# Fitting an antibody to an XRE-family helix-turn-helix domain

How can a binder bury exposed valines and leucines while also satisfying the charged side chains beside them? Nonpolar groups favor close packing away from water, whereas charges need partners if that water is removed. This was the problem posed by an XRE-family helix-turn-helix domain from a DNA-binding transcriptional regulator of Paenibacillaceae.

Target sequence: MNNNKNEKLISLRVVKGLSQDEAANLIGISRSMLAMMELGKRLGRYPTLKKVADFYGSTVEEIFYAQNAHVKRHKTKSA

Starting antibody Fv: VH: DVQLQESGPSLVKPSQTLSLTCSVTGDSINSNVGSWIRKFPGNRLEYMGYVLDGSFIYYNPSLKSRISITRDTSKNQYYLDLNSVTTEDTATYYCANGGFAYWGQGTLVTVSA VL: DIVLTQSPATLSVTPGNSVSLSCRASQSVNGYIHWYQQKSHESPRLLIKYTRYKISGIPSRFSGSGSGTDFTLSINSVETEDFGMYFCQQDLNHVYTFGGGTKLEIK

The predicted pose of the binder on its target:
């Protein structure tokens, strides 16, 4: 469960130098929702995912669904 | 207190590679972003790029074929390599951390034959 | 590319008076504008992020405002340590661009 962190999402926030509180406020979602998304514990509904992706100038797929593609690529390339 | 300090040559010849080091004290770079920014004569600032880790890197498209930004967490340092410099690369080079909250003092690099 | 136009290029002010520095973007930047101060022989100092969020330790006389394409840095009752260059910077995407700066100098 905890090993399912969304590292892409976390990295996008860290690059901007934002705390979870600051990023959540700018995105327009609760801090707990952002924290759960970053921990990989809750995905949320599409409108919420879209707000997050739009803030970072990215797509819902790249942030939230490419994790499956990255995991597959990582497992096949990093071994 | 986080401190950043740039080091490297102050004079580089055209066509050579400019290589700079950013030494960080007061915090680990392991979970932080390292950025490079330069200021040209005439006060124009240009963002060059960043590194967070080996898989999360950004380069300004205007520099993409010439720039490399790397880090060494064991030395707590970031590095800038800019290849094939011309006199138009003469600038003061800064490193920055934490969403640009902390900046180095800057180092003037002159590109001259 | 998003172009940031700062005006005026130079602003002369007597200490104690208030000033407003303008930054205009070539397109909407969703309020993702940051402001920096750079004094002679110093590195840039972040003052305000995301239009109005003042950085810890920045004096209360500094404030930011704006929306859409028009953004303002205000300094109430300018002090002698405030003279120097001021830059705006956009953060809409990873291609960060800076304005050309406004020089704040003593009248």
């Amino acid at each position: 469960m905890n090993n399912n962190k969304n590292e892409k999402l976390i990295s996008l926030r860290v690059v901007k130098g934002l705390s979870q509180d600051e990023a959540a406020n700018l995105i327009g979602i609760s801090r707990s929702m952002l924290a759960m998304m970053e921990l990989g514990k809750r995905l949320g509904r599409y409108p919420t995912l879209k707000k997050v992706a739009d803030f970072y100038g990215s797509t819902v797929e790249e942030i939230f669904y490419a994790q499956n593609a990255h995991v597959k690529r990582h497992k096949t390339k990093s071994a | 207190d986080v401190q950043l300090q740039e080091s490297g040559p102050s004079l580089v010849k055209p066509s050579q590679t400019l290589s700079l080091t950013c030494s960080v004290t007061g915090d680990s770079i392991n979970s932080n972003v390292g950025s490079w920014i330069r200021k040209f004569p005439g006060n124009r600032l240009e963002y060059m790029g960043y590194v967070l880790d080996g898989s999360f890197i950004y380069y300004n498209p205007s520099l993409k074929s010439r720039i490399s930004i790397t880090r060494d967490t064991s030395k707590n340092q970031y590095y800038l390599d800019l290849n094939s410099v011309t006199t138009e690369d003469t600038a003061t080079y800064y490193c920055a951390n934490g969403g640009f909250a902390y900046w180095g003092q800057g180092t003037l690099v002159t590109v001259s034959a | 590319d998003i172009v940031l136009t700062q005006s005026p290029a130079t602003l002369s002010v007597t200490p104690g008076n208030s000033v407003s520095l303008s930054c205009r973007a070539s397109q909407s930047v969703n309020g993702y504008i940051h402001w920096y101060q750079q004094k002679s022989h110093e590195s840039p100092r972040l003052l305000i992020k995301y239009t109005r969020y003042k950085i810890s330790g920045i004096p209360s006389r500094f404030s930011g405002s704006g929306s859409g394409t028009d953004f303002t840095l205000s300094i109430n009752s300018v002090e002698t340590e405030d003279f120097g260059m001021y830059f705006c910077q956009q953060d809409l995407n990873h291609v960060y661009t800076f304005g050309g700066g406004t020089k704040l100098e003593i009248k």

All structures and outcomes here were computed, and none was confirmed by experiment. H: and L: mark the antibody's heavy and light chains, and unprefixed residues belong to the target. Numbering is sequential along each chain. Each design was built on and compared with the baseline, the best design up to that point.

## Design 1

H:Y50F removed the hydroxyl from a CDR-H2 tyrosine resting on Val15, and H:G99E replaced a CDR-H3 glycine that grazed Lys16 and Gly17. The result was a predicted loss, and the starting design remained the baseline.

No reliable pose emerged. Glutamate may have been too large for the glycine's space, though the missing hydroxyl could also have mattered.

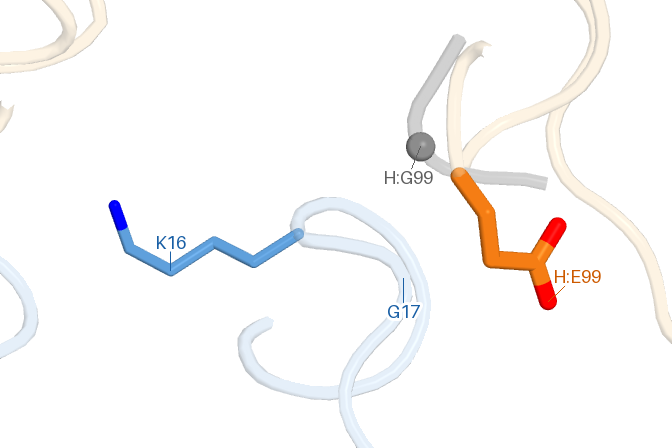
H:G99E near Lys16 and Gly17, laid onto the earlier pose, with the old side chain gray, the new one orange and target residues blue. Dashes in these pictures mark polar contacts in a single prediction; the description keeps to bonds found in a majority of the models.

## Design 2

H:F56V shrank a CDR-H2 ring lying against Lys8, Ser11, Leu12 and Val15. L:Y50I replaced a CDR-L2 ring touching Leu18 and Leu26. Predicted affinity was lower, and both were dropped.

The pose shifted, leaving H:Val56 only brushing Ser11 and L:Ile50 on Leu18 alone. New hydrogen bonds from CDR-L1 to the backbone of Asp54 and Phe55 apparently could not repay the lost packing.

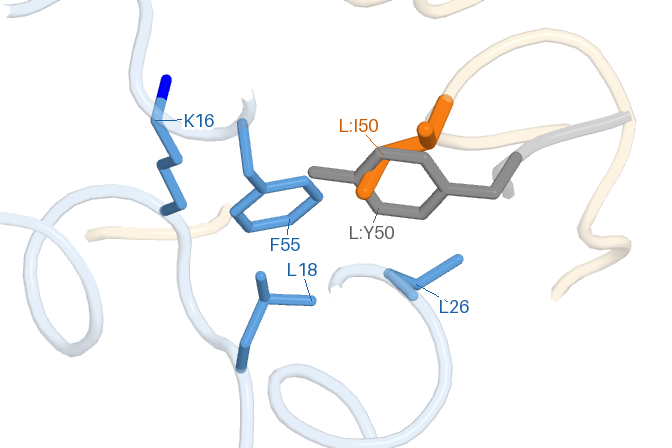
L:Y50I with Lys16, Leu18, Leu26 and Phe55.

## Design 3

H:F56D put a charge in place of the ring spanning Lys8, Ser11, Leu12 and Val15. L:D91Y replaced a CDR-L3 residue that held Lys16 by a salt bridge and a backbone hydrogen bond. A large predicted loss ruled the pair out.

The model could not place the antibody with confidence. Giving up both nonpolar packing and a charge pair was a plausible cause.

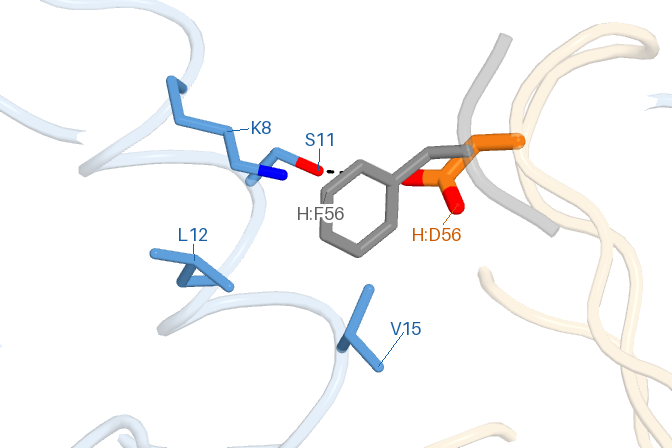
H:F56D with Lys8, Ser11, Leu12 and Val15.

## Design 4

H:V33F enlarged a CDR-H1 residue touching Val15, while L:Y50V shortened the one covering Leu18 and Leu26. This design was far less likely to bind, by the model, and was discarded.

Its pose was uncertain. Phenylalanine may have crowded Val15, and valine may have been too short to cover the leucines.

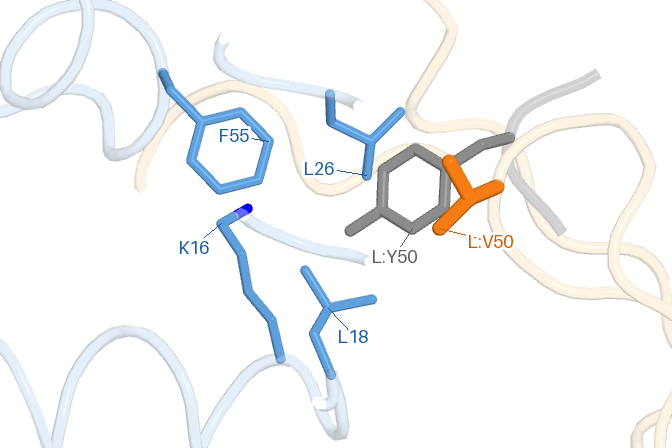
L:Y50V with Lys16, Leu18, Leu26 and Phe55.

## Design 5

H:Y50Q swapped the ring on Val15 for a flexible amide. L:K49Y replaced the framework lysine paired with Glu22. Together they were predicted to diminish binding sharply, so the baseline stood.

No dependable complex was modelled. Tyrosine could not reproduce the salt bridge, but that cost could not be separated from losing the heavy-chain ring.

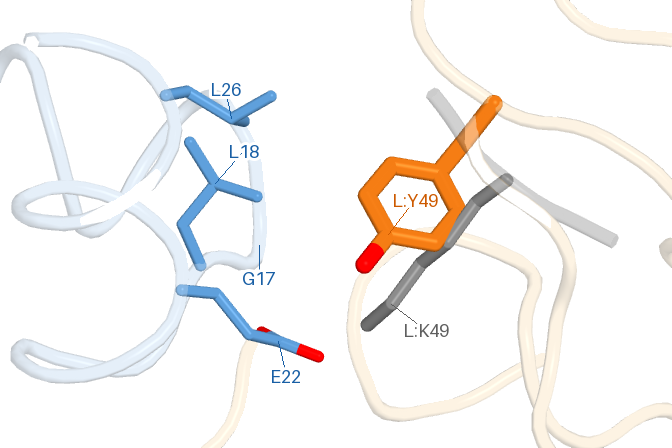
L:K49Y with Gly17, Leu18, Glu22 and Leu26.

## Design 6

H:G54F added a ring at a CDR-H2 position with no stable target contact. L:Y32H changed a CDR-L1 residue resting on Phe55. The pair brought a predicted gain and became the baseline.

L:His32 kept that packing and added a hydrogen bond to the Phe55 backbone, as its compact, polar ring allows. H:Phe54 still made no lasting contact. The histidine therefore offered the more visible explanation, although neither mutation was tested alone.

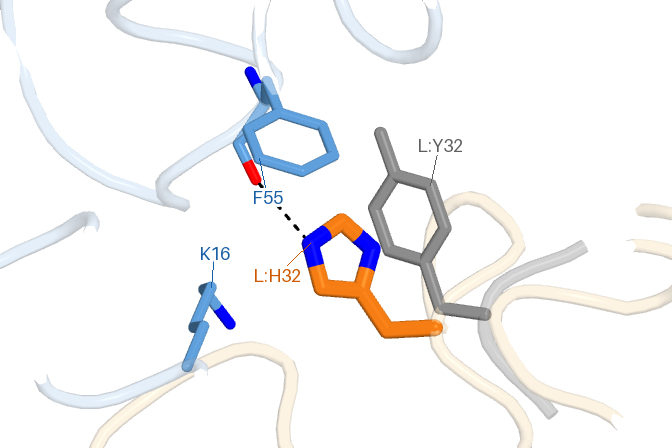
L:Y32H with Lys16 and Phe55.

## Design 7

H:G98L enlarged a CDR-H3 glycine that skimmed Val14 through Gly17. L:Y50T replaced the tyrosine now touching Leu18, Leu26 and Phe55. Predicted affinity was much lower, and neither was kept.

H:Leu98 only grazed Gly17, and L:Thr50 retained only Leu26, although L:His32 gained contact with Lys16. Threonine probably left the nonpolar patch poorly covered, while leucine may have obstructed a close approach.

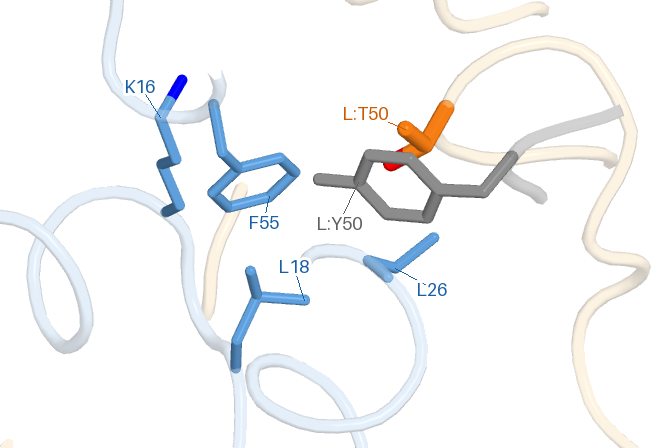
L:Y50T with Lys16, Leu18, Leu26 and Phe55.

## Design 8

H:Y50H put a smaller ring in place of the tyrosine on Val15. L:N93S changed a CDR-L3 residue without a stable target contact. These mutations were predicted to boost binding and were carried forward.

H:His50 still touched Val15, and L:Ser93 remained unengaged. H:Gly99 gained a backbone-to-backbone hydrogen bond with Val15, L:His32 bonded to Lys16, and H:Phe56 traded Leu12 and Val15 for Glu7. The smaller ring perhaps let the loops settle differently, though the serine may have contributed.

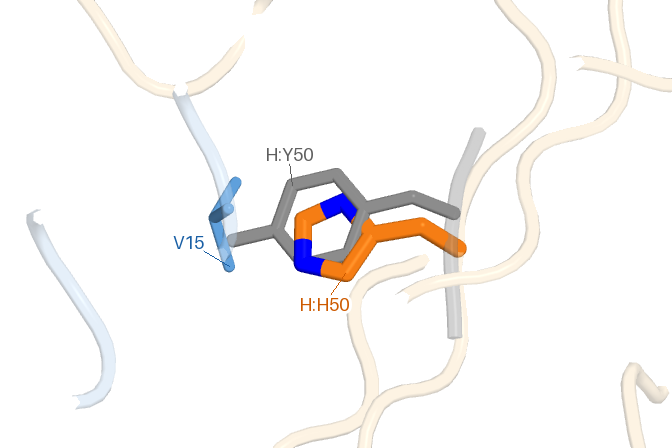
H:Y50H beside Val15.

## Design 9

H:F56I replaced the ring now on Glu7, Lys8 and Ser11, and L:L92K replaced a CDR-L3 leucine touching Gly57. Predicted affinity was essentially unchanged, so the baseline stayed.

H:Ile56 made only glancing contact with Ser11, while L:Lys92 hydrogen-bonded to the Asp54 backbone. The two effects may have cancelled, or both may have been small.

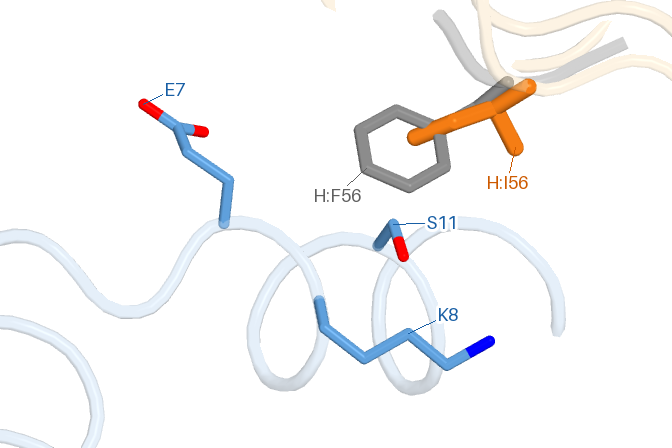
H:F56I with Glu7, Lys8 and Ser11.

## Design 10

H:G99H replaced the glycine bonded to the Val15 backbone, and L:Y53R replaced a CDR-L2 tyrosine against Leu26. The combination was expected to hurt binding and was set aside.

L:Arg53 kept Leu26 and added a hydrogen bond to Asn25. H:His99 leaned on Gly17 but lost the bond to Val15, suggesting that a side chain here held the backbones apart.

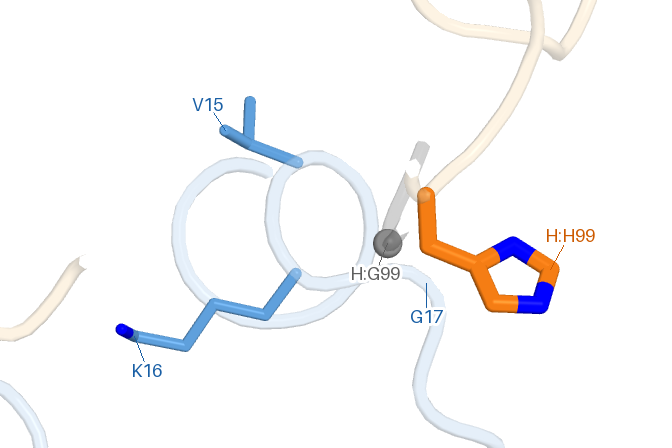
H:G99H with Val15, Lys16 and Gly17.

## Design 11

H:V33I lengthened the valine on Val15, and L:L92Y put a ring in place of the leucine on Gly57. The model made this design less likely to bind, and it was not retained.

Both contacts survived, and L:Tyr92 also bonded to the Asp54 backbone. However, the bond between H:Gly99 and Val15 disappeared, perhaps because added bulk disturbed a close fit.

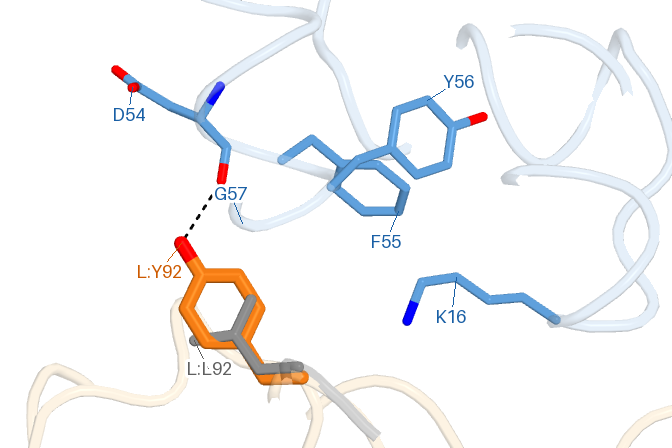
L:L92Y with Lys16, Asp54, Phe55, Tyr56 and Gly57.

## Design 12

H:L52F enlarged a CDR-H2 leucine touching Ser11. L:Y96S removed a CDR-L3 ring that only brushed Val15. A predicted loss followed, leaving the baseline in place.

H:Phe52 reached Ile10, Ser11 and Val14, and H:Val33 gained Val14, while L:Ser96 had no stable contact. These contacts did not explain the loss well. The tyrosine may have supported neighboring loops.

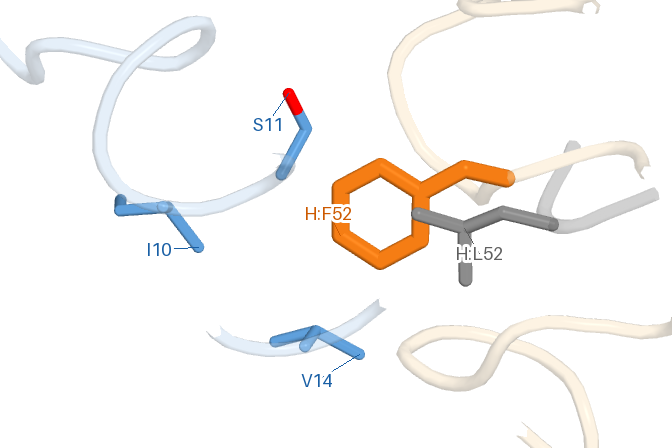
H:L52F with Ile10, Ser11 and Val14.

## Design 13

L:H32R replaced the histidine that bonded to Lys16 and both bonded to and lay against Phe55. L:Y50D replaced the ring over Leu18, Leu26 and Phe55. Predicted affinity fell steeply, and both were rejected.

L:Arg32 touched Lys16 and Phe55 but lost the hydrogen bonds and brought positive charge close to the lysine. L:Asp50 retained only Leu26. Repulsion and a carboxylate beside nonpolar residues probably outweighed a new contact between H:Val33 and Val14.

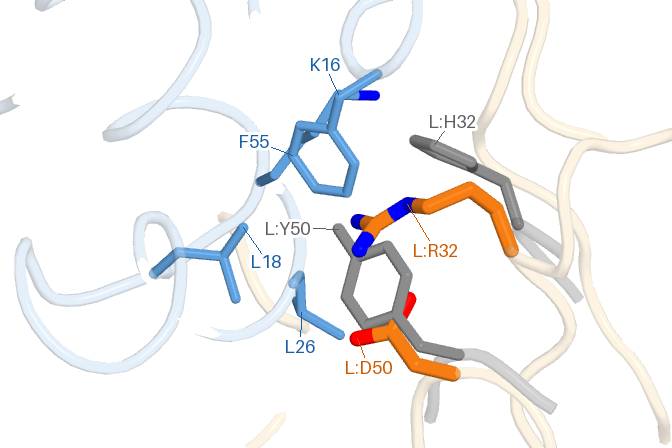
L:H32R and L:Y50D with Lys16, Leu18, Leu26 and Phe55.

## Design 14

H:F56Q replaced the ring on Glu7, Lys8 and Ser11, while H:G99S added a small side chain to the glycine bonded to Val15. The pair was predicted to diminish binding and was dropped.

H:Gln56 hydrogen-bonded to Ser11 and H:Val33 gained Val14, but H:Leu52 lost Ser11. Like histidine earlier, H:Ser99 touched Gly17 and lost the Val15 bond, hinting that even serine was too large.

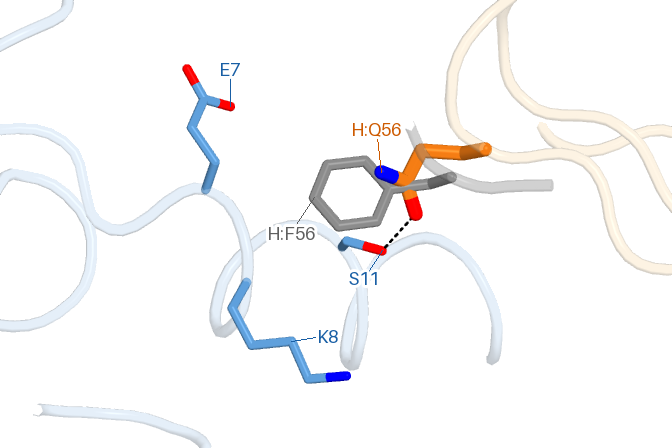
H:F56Q with Glu7, Lys8 and Ser11.

## Design 15

H:L52D and H:D53L exchanged two CDR-H2 neighbors: the leucine on Ser11 and an aspartate without a stable contact. The exchange was expected to help binding and became the baseline.

The pose shifted. H:Asp52 kept touching Ser11, hydrogen-bonded to it and formed a salt bridge with Arg73. H:Leu53 settled on Ser11 and Val14, H:Val33 gained Val14, and H:Phe54 now met Glu7 and Ile10. H:Phe56 left that helix. The swap plausibly gave both charge and hydrocarbon suitable partners.

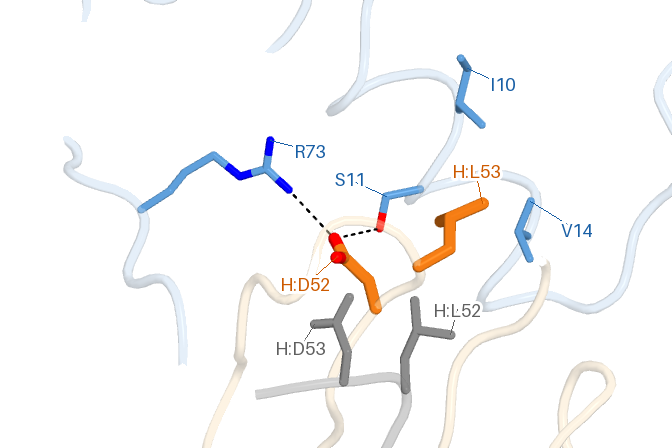
H:L52D and H:D53L with Ile10, Ser11, Val14 and Arg73.

## The best design

Design 15 was best overall, with a confidently modelled interface and far higher predicted affinity than the start. It carried H:Y50H, H:L52D, H:D53L, H:G54F, L:Y32H and L:N93S.

Final sequences: VH: DVQLQESGPSLVKPSQTLSLTCSVTGDSINSNVGSWIRKFPGNRLEYMGHVDLFSFIYYNPSLKSRISITRDTSKNQYYLDLNSVTTEDTATYYCANGGFAYWGQGTLVTVSA VL: DIVLTQSPATLSVTPGNSVSLSCRASQSVNGHIHWYQQKSHESPRLLIKYTRYKISGIPSRFSGSGSGTDFTLSINSVETEDFGMYFCQQDLSHVYTFGGGTKLEIK

The target's C-terminal tail lay along the heavy chain. H:Phe56 touched Arg73 through Lys75, while H:Ser55, H:Ile57 and framework H:Arg71 made backbone-to-backbone hydrogen bonds with Thr76, His74 and Ala79, respectively.

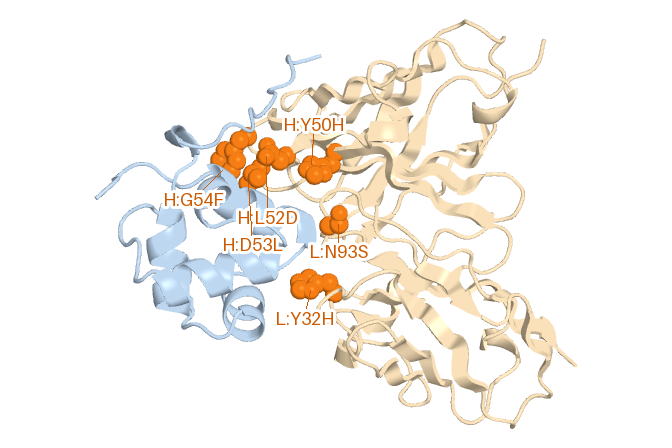
The final complex, with the target pale blue, the binder pale orange and side chains differing from the start as orange spheres.

## What the predictions favored

Because mutations came in pairs, individual preferences remained inferences. Along the helix from Glu7 to Val15, the predictions favored nonpolar packing from H:Val33, H:Leu53 and H:Phe54, a compact polar ring at H:50, and aspartate at H:52 for Ser11 and Arg73. H:Phe56 and its neighbors accommodated the tail.

On the light chain, they favored a broad aromatic at L:50 over Leu18, Leu26 and Phe55, and histidine at L:32 to bond with the Phe55 backbone. Opposite charges completed the interface, with L:Asp91 meeting Lys16 and L:Lys49 meeting Glu22.

The changes to avoid, by the model, were side chains at H:Gly98 or H:Gly99, extra bulk at H:33, smaller residues at L:50, positive charge beside Lys16, and removal of either light-chain salt bridge.